Substitutions in a Nanobody Against a Liberibacter crescens Putative Lipoprotein

Target, a putative lipoprotein from Liberibacter crescens: MCACGYRKSSTNITNNQSLSTLENIAISAQKCWFKSKDPTFSAYRLEPELDSFSNKPRLLIVPKNNPEDLPLLVVQGEGSPLRLSIFGPLMSKNISYRISKDIQRWSTGKKEC

Starting nanobody, numbered sequentially: QVQLVESGGGSVQAGGSLRLSCAASGYTLLIFGLGWFRQAPGKEREGVAALSIGDGTTYYADSVKGRFTVSLDNAKNTVYLQMNSLKPEDTALYYCAAALYDSDDYLDESAYKYWGQGTQVTVSA

A model of the two together, with the target as the first chain:
């Protein structure tokens, strides 16, 4: 019930780096998986949730034509220092090797596909 | 996460011209496409012109081909709609919209996640 107990009072520099990391992952994934028209990701699309209404920014991969369905992948950031969680049905499939490698690389600030 | 602000609307006589602007801010590097839509009173909103960011392809409704031109200024994150040879039937509230994914039809409003507030265009006979 109580949403009133959580305050947006923290202006910690670490929070800015946390959001910046997820932003780099989102931009890189959009470029490397979707704008490149990589066939591996052709059934999916990116749904970023980086707005100020959440203290747990996240990125979703959803079915391209059924975006109301449950997410197939979630990349979620939390805390200071940043902790990334990667989960969802795609992580039990062969595509997970590509997803893990790419996200790990982008989480360090690199942008290569 | 993307904000869109339209400007440039106004009143003009038939045969005249207007240029609409749409400034995008926020996570603009996530944008896949930008579109212009319009809604006349009592009518459904319809796609007018659109631009795919990836390959620069432009799309136009048949009713505006040859009269309207969509363009993008990447440095300003601003998309424009140049409207020439305006007719009274062009009178409508014009909306800018942003898509976050590739679409089979960039003139279909279901392709777009973020929308501006709209700017009024009125064309008098």
């Amino acid at each position: 019930m109580c949403a009133c107990g959580y305050r947006k009072s923290s202006t910690n520099i670490t929070n800015n780096q946390s959001l910046s990391t997820l932003e780099n992952i989102a931009i890189s994934a959009q470029k490397c998986w979707f704008k490149s028209k990589d066939p591996t990701f052709s059934a999916y699309r990116l749904e970023p949730e980086l707005d100020s209404f959440s203290n747990k920014p996240r990125l979703l991969i959803v079915p391209k034509n059924n975006p109301e369905d449950l997410p197939l992948l979630v990349v979620q950031g939390e805390g200071s220092p940043l902790r990334l969680s990667i989960f969802g049905p795609l992580m039990s499939k062969n595509i997970s090797y590509r997803i893990s490698k790419d996200i790990q690389r982008w989480s360090t600030g690199k942008k290569e596909c | 996460q993307v904000q869109l602000v339209e400007s440039g609307g106004g009143s003009v006589q038939a045969g005249g011209s207007l240029r609409l602007s749409c400034a995008a801010s926020g996570y603009t590097l996530l944008i896949f496409g930008l579109g212009w839509f319009r809604q006349a009173p009592g009518k459904e909103r319809e796609g007018v012109a659109a631009l795919s960011i990836g390959d620069g392809t432009t799309y136009y409704a048949d009713s505006v081909k040859g009269r309207f031109t969509v363009s993008l200024d990447n440095a300003k994150n601003t998309v424009y709609l140049q409207m020439n040879s305006l007719k009274p039937e062009d009178t409508a509230l014009y909306y800018c919209a942003a898509a976050l994914y590739d679409s089979d039809d960039y003139l279909d409003e279901s392709a777009y996640k973020y929308w501006g507030q709209g700017t009024q265009v009125t064309v008098s006979a």

All structures and binding changes here were computed by a predictive model, not measured.

1. Y101N+D102E had a negative predicted binding outlook. In the binder's CDR3, Y101 had hydrogen-bonded to and rested against target R45, while D102 formed a salt bridge with target K37. The candidate kept the negative charge but lost the aromatic ring, and could not be placed reliably on the target. The starting design remained the parent sequence.

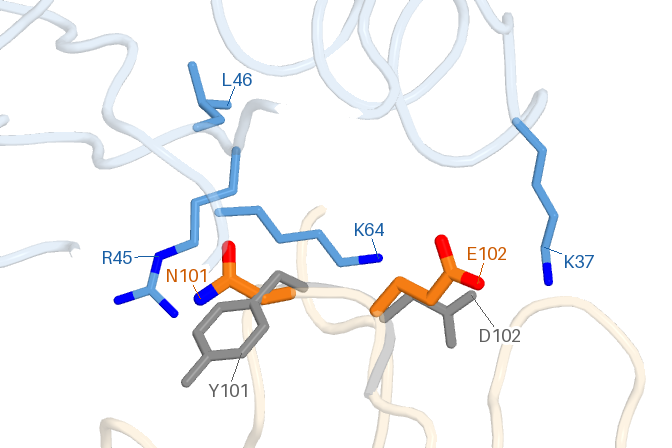
Y101N+D102E overlaid on the earlier pose near target K37 and R45, with old side chains gray, new ones orange and target residues blue. Each close-up shows one of several predicted models, with close polar atoms joined by dashes; some don't hold up in repeat predictions, and the text doesn't count them.

2. Following L30F+D102L, the binder was predicted to bind less tightly. L30 in CDR1 had nestled against target A26, I27 and P48. The candidate enlarged this side chain and removed the charge facing target K37. No dependable pose emerged to separate the effects, and both substitutions were dropped.

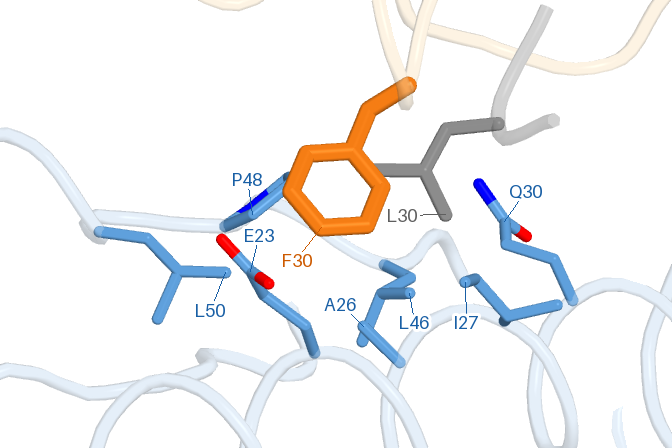
L30F near target A26, I27, Q30 and P48.

3. When D102G+K113S was introduced, modelled binding held steady. These CDR3 substitutions removed the salt bridges to target K37 and E47. However, the binder adopted a different pose, with its G102 backbone hydrogen-bonded to target S100, so the result said little about those bridges in the original pose. The parent sequence was retained.

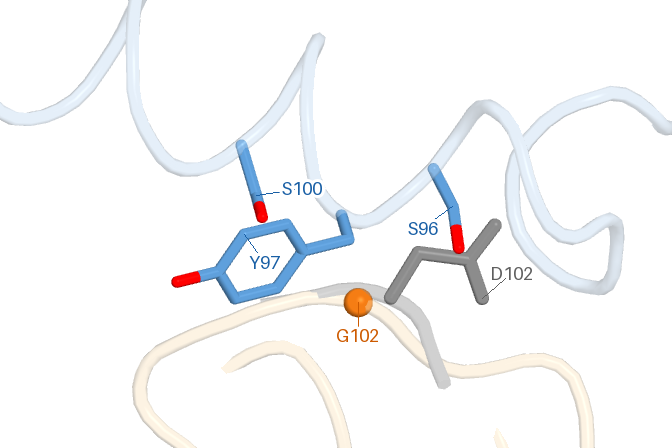
D102G near target S96, Y97 and S100, with the old binder overlaid on the new pose.

4. For G54N+L100F, the predicted outlook was strongly positive. G54 in CDR2 had made no lasting contact, whereas N54 lay against target K35 and hydrogen-bonded to its backbone. In CDR3, F100 preserved leucine's contact with target P48 and backbone hydrogen bond to target Q30. Binder D102 also gained a backbone hydrogen bond to target K64, while binder Q1 left target L50. The new CDR2 contact plausibly helped, although neither substitution was tested alone. This candidate became the parent sequence.

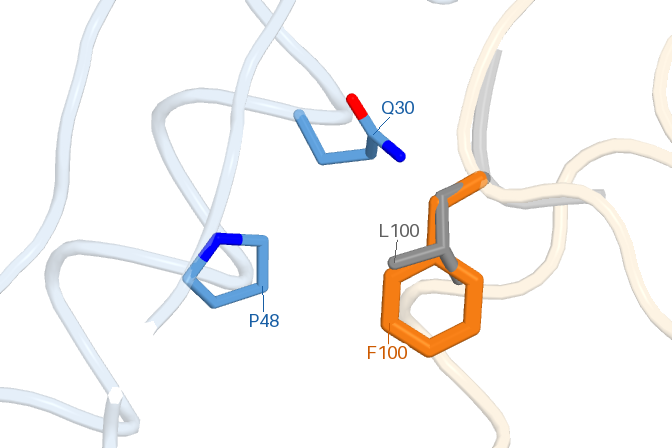
L100F beside target Q30 and P48.

5. Following S103P, the binder was expected to bind more tightly. Neither serine nor proline at this CDR3 position touched the target consistently, so contacts did not explain the gain. Proline restricts backbone motion and may have steadied the loop beside binder D102. The substitution was carried forward.

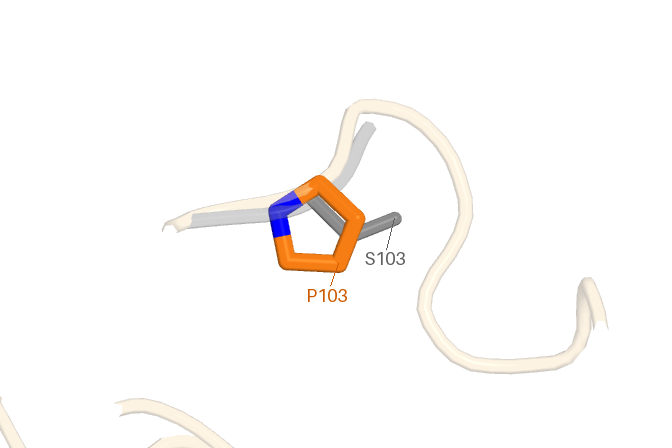
S103P, with no target residue close enough to be drawn.

6. Introducing F32W+I53T+F100L left predicted binding about the same. W32 in CDR1 met target F34 and K35 as phenylalanine had, T53 in CDR2 only grazed target K35, and L100 kept the contacts of F100. Binder K113 gained a hydrogen bond to the target P48 backbone, but binder L29 lost its bond to target K35, and binder Y101 and D102 disengaged from target K64. Positions 32 and 100 seemed to accept alternative hydrophobic residues. The parent sequence was unchanged.

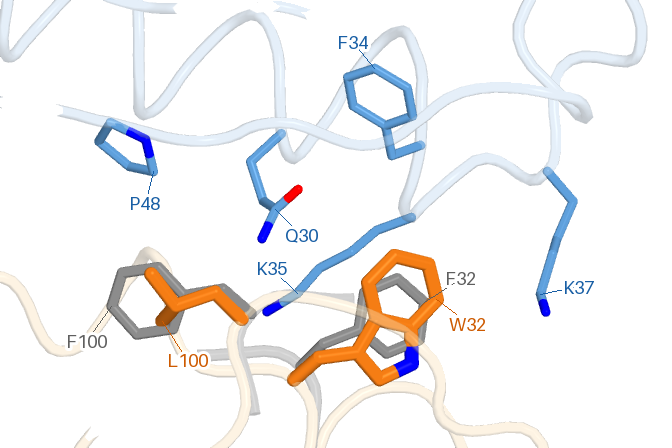
F32W and F100L near target Q30, F34, K35 and P48.

7. The computed outlook for D102F was sharply negative. Aspartate had paired with target K37 and hydrogen-bonded through its backbone to target K64. With phenylalanine there, no reliable pose was found. A bulky, uncharged ring probably suited these lysine-rich surroundings poorly, and it was rejected.

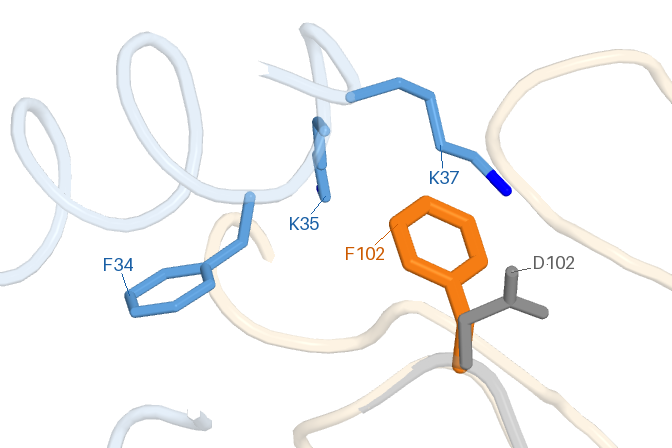
D102F overlaid on the earlier pose near target F34, K35 and K37.

8. After F32G, the binder was predicted to bind far less tightly. The F32 ring had covered target F34 and K35, whose long side chain is largely hydrocarbon. Glycine offered no such surface, and the model could not settle on a pose. Since tryptophan had been tolerated, a large aromatic group appeared important here. F32 stayed.

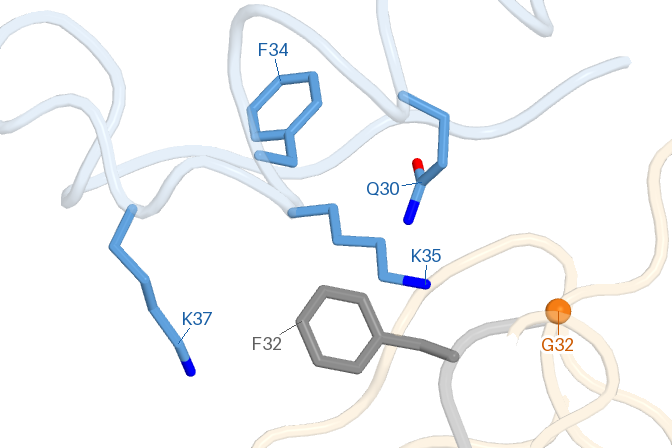
F32G near target Q30, F34, K35 and K37.

9. When Y27F+L29M+I31V was introduced, modelled binding became much looser. In CDR1, Y27 had hydrogen-bonded to target E23 and leaned on target E23 and L50. L29 had touched target I27, and the backbones of binder L29 and I31 had bonded to target K35. Although each substitution was conservative, the candidate's placement was uncertain and the loss could not be assigned to any one. It was discarded.

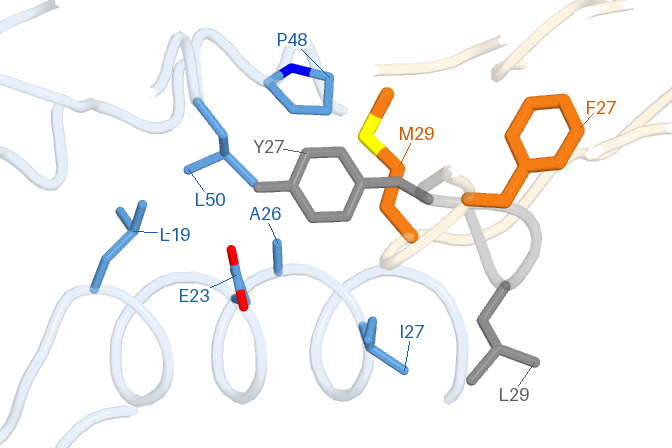
Y27F and L29M overlaid on the earlier pose near target E23, I27 and L50.

10. T28I+L29E+S52N had a positive predicted outlook. Binder positions 28 in CDR1 and 52 in CDR2 made no steady contact before or after. E29 kept leucine's contact with target I27 and its backbone bond to target K35, suggesting that this position did not require a hydrophobic residue. The unchanged contacts left the gain unexplained. All three substitutions entered the parent sequence.

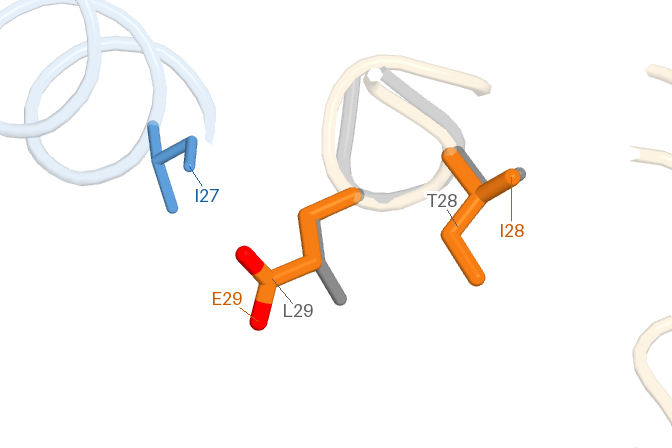
T28I and L29E near target I27.

11. Following I53V+N54D+F100L, the binder was expected to bind about as tightly as the parent sequence. V53 skimmed target K35 as isoleucine had. D54 traded the hydrogen bond to that lysine's backbone for a salt bridge with its side chain, perhaps an even exchange. L100 again reproduced the contacts of F100, hinting that the gain in candidate 4 owed more to N54. Nothing was carried forward.

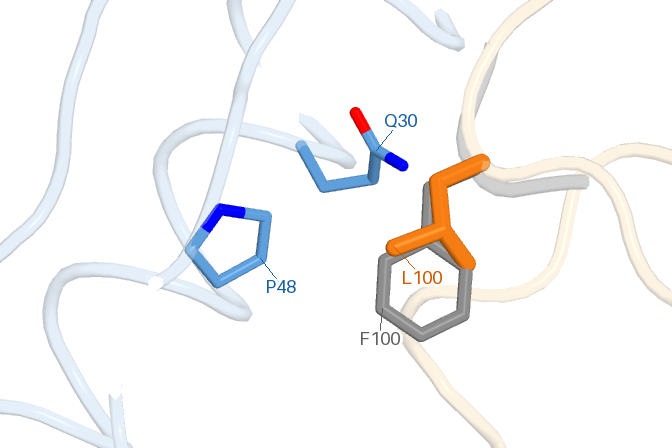
F100L beside target Q30 and P48.

12. Introducing L30E+K113R gave far looser predicted binding. L30 had sat among target A26, I27, Q30 and P48, while K113 had paired with target E47 and bonded to the target P48 backbone. No trustworthy pose remained. Arginine preserved the positive charge, so placing a carboxylate in the largely nonpolar site of L30 seemed the likelier cause, though it was not isolated. Both were rejected.

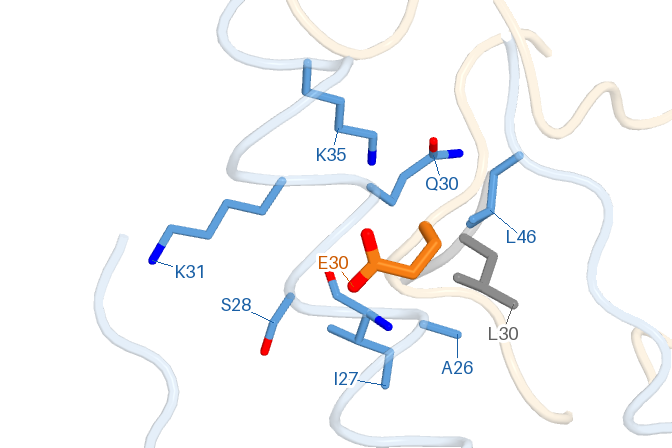
L30E overlaid on the earlier pose near target A26, I27, Q30 and L46.

13. For L30F+Y101A, the modelled outlook was strongly negative. F30 kept leucine's contacts and also reached target L46, while A101 still touched target R45 but no longer K64. Elsewhere, binder F32 lost target F34, binder Q1 lost target L50, and binder N54 lost its hydrogen bond. The larger residue at 30 may have displaced neighboring contacts, or the missing tyrosine ring may have removed support. The parent sequence stood.

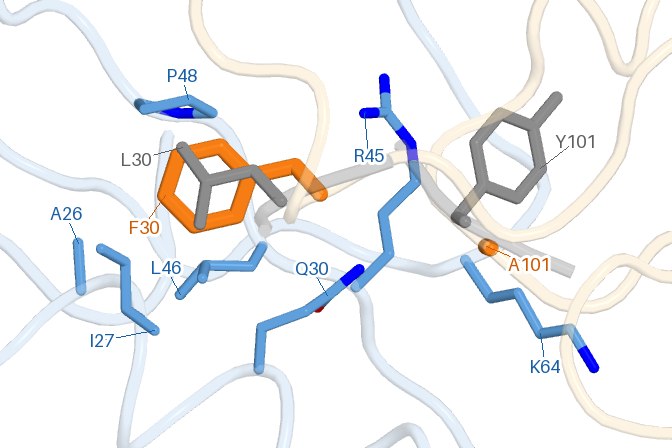
L30F and Y101A among target I27, R45, L46, P48 and K64.

14. After N54Y, the binder was predicted to bind much less tightly. Tyrosine still lay against target K35 but lacked the hydrogen bond to its backbone, and a new salt bridge between binder D55 and target K37 did not compensate. Together with the tolerated aspartate, this suggested that the site favored a short side chain able to make a polar contact with target K35. N54 was kept.

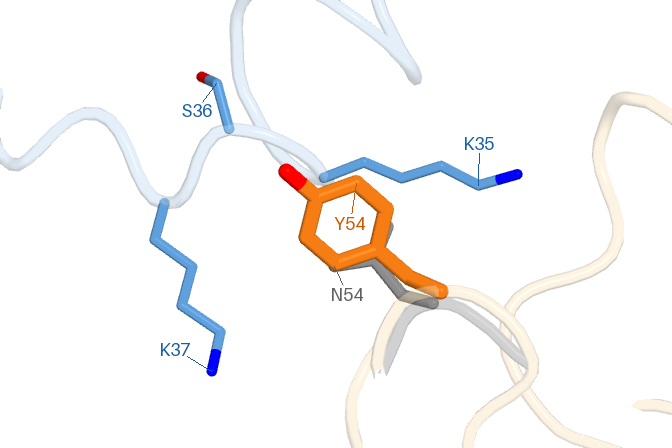
N54Y beside target K35, S36 and K37.

15. When Y27M+F100Q+Y101P was introduced, computed binding loosened greatly. M27 lost the hydrogen bond to target E23 but added contact with target I27. Q100 stayed against target P48, bonding to the target L46 backbone instead of target Q30. P101 only brushed target R45 and left target K64. Binder N54 and D102 also lost their hydrogen bonds to target K35 and K64. Disruption of CDR3 was a plausible cause, but the effects were inseparable, and the candidate was dropped.

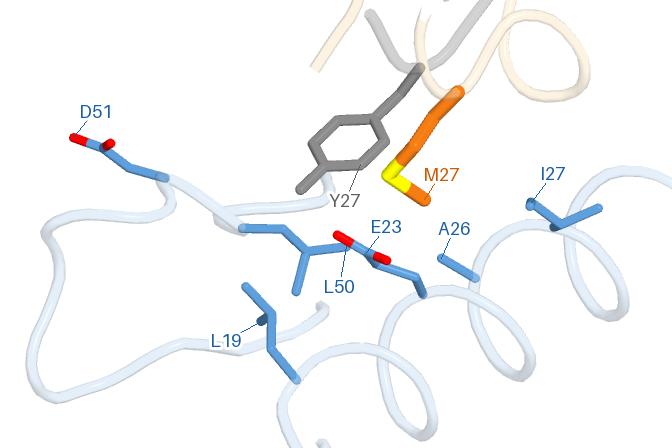
Y27M near target E23, I27 and L50.

16. Y27P had a neutral predicted outlook. Proline still touched target E23 but gave up the hydrogen bond and the contact with target L50, which binder Q1 also lost. These contacts therefore appeared dispensable, at least with proline present, making the missing tyrosine hydroxyl a doubtful explanation for candidates 9 and 15. The parent sequence kept Y27.

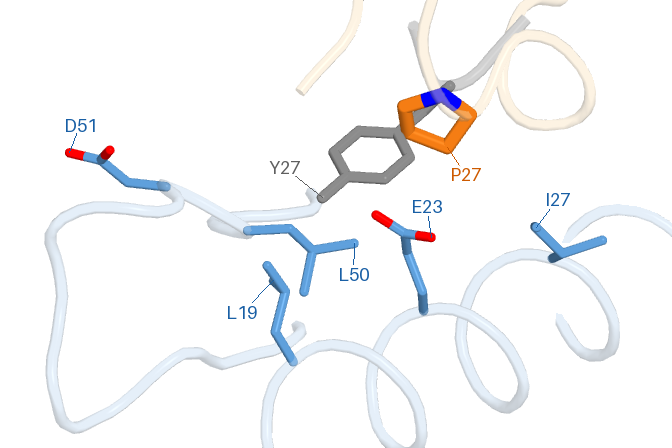
Y27P near target E23, I27 and L50.

17. Following Y27V+F100N, the binder was expected to bind far less tightly, and its pose was unresolved. Valine could not reproduce the hydrogen bond to target E23, and asparagine put a small polar group where a ring had met target P48. Because proline at 27 and leucine at 100 had been tolerated, the loss of hydrophobic bulk at 100 was the stronger suspect, though unproven. Neither substitution was adopted.

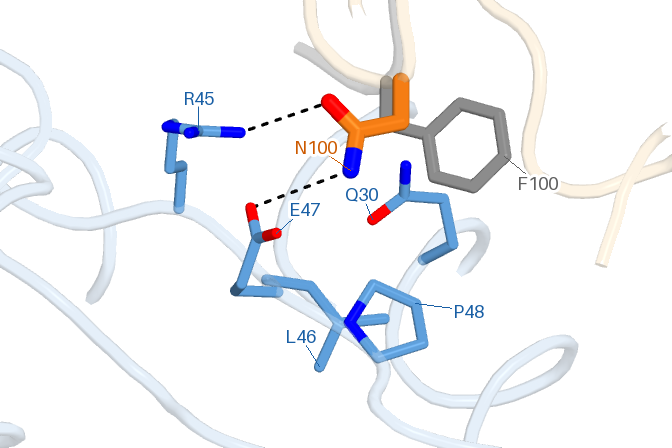
F100N near target Q30, L46 and P48.

The best design was candidate 10, carrying T28I+L29E+S52N+G54N+L100F+S103P. It had a confidently modelled interface and was predicted to bind far better than the starting nanobody.

Its sequence: QVQLVESGGGSVQAGGSLRLSCAASGYIELIFGLGWFRQAPGKEREGVAALNINDGTTYYADSVKGRFTVSLDNAKNTVYLQMNSLKPEDTALYYCAAAFYDPDDYLDESAYKYWGQGTQVTVSA

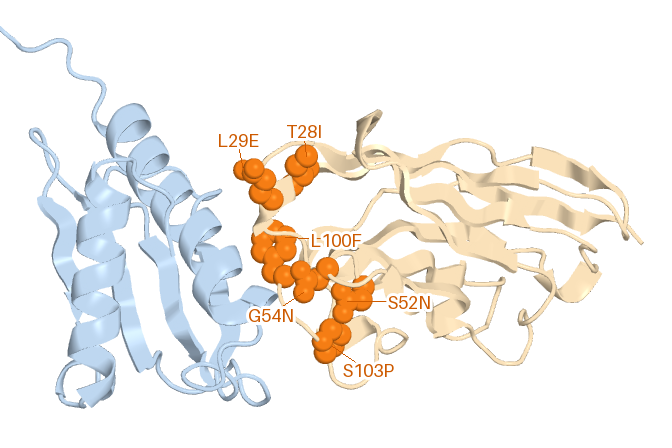
The final complex, with the target pale blue, the binder pale orange and side chains differing from the start as orange spheres.

For this target, the predictions favored an aromatic residue at binder position 32 against target F34 and K35, asparagine or aspartate at 54 beside target K35, and aspartate at 102 facing target K37. Proline at 103 helped without touching the target. Evidence from combined substitutions also favored leucine at 30 against target A26, I27 and P48, phenylalanine or leucine at 100 over target P48, and tyrosine at 101 along target R45 and K64. Backbone hydrogen bonds from binder 29 and 31 to target K35, and from binder 30 and 100 to target Q30, completed the interface, along with the salt bridge from binder K113 to target E47, whose value was never isolated. Position 27 accepted proline and position 29 accepted glutamate.

The predictions argued most clearly against glycine at 32, tyrosine at 54 and phenylalanine at 102. Less certainly, they disfavored charge or extra bulk at 30, polar amides at 100 and loss of the ring at 101.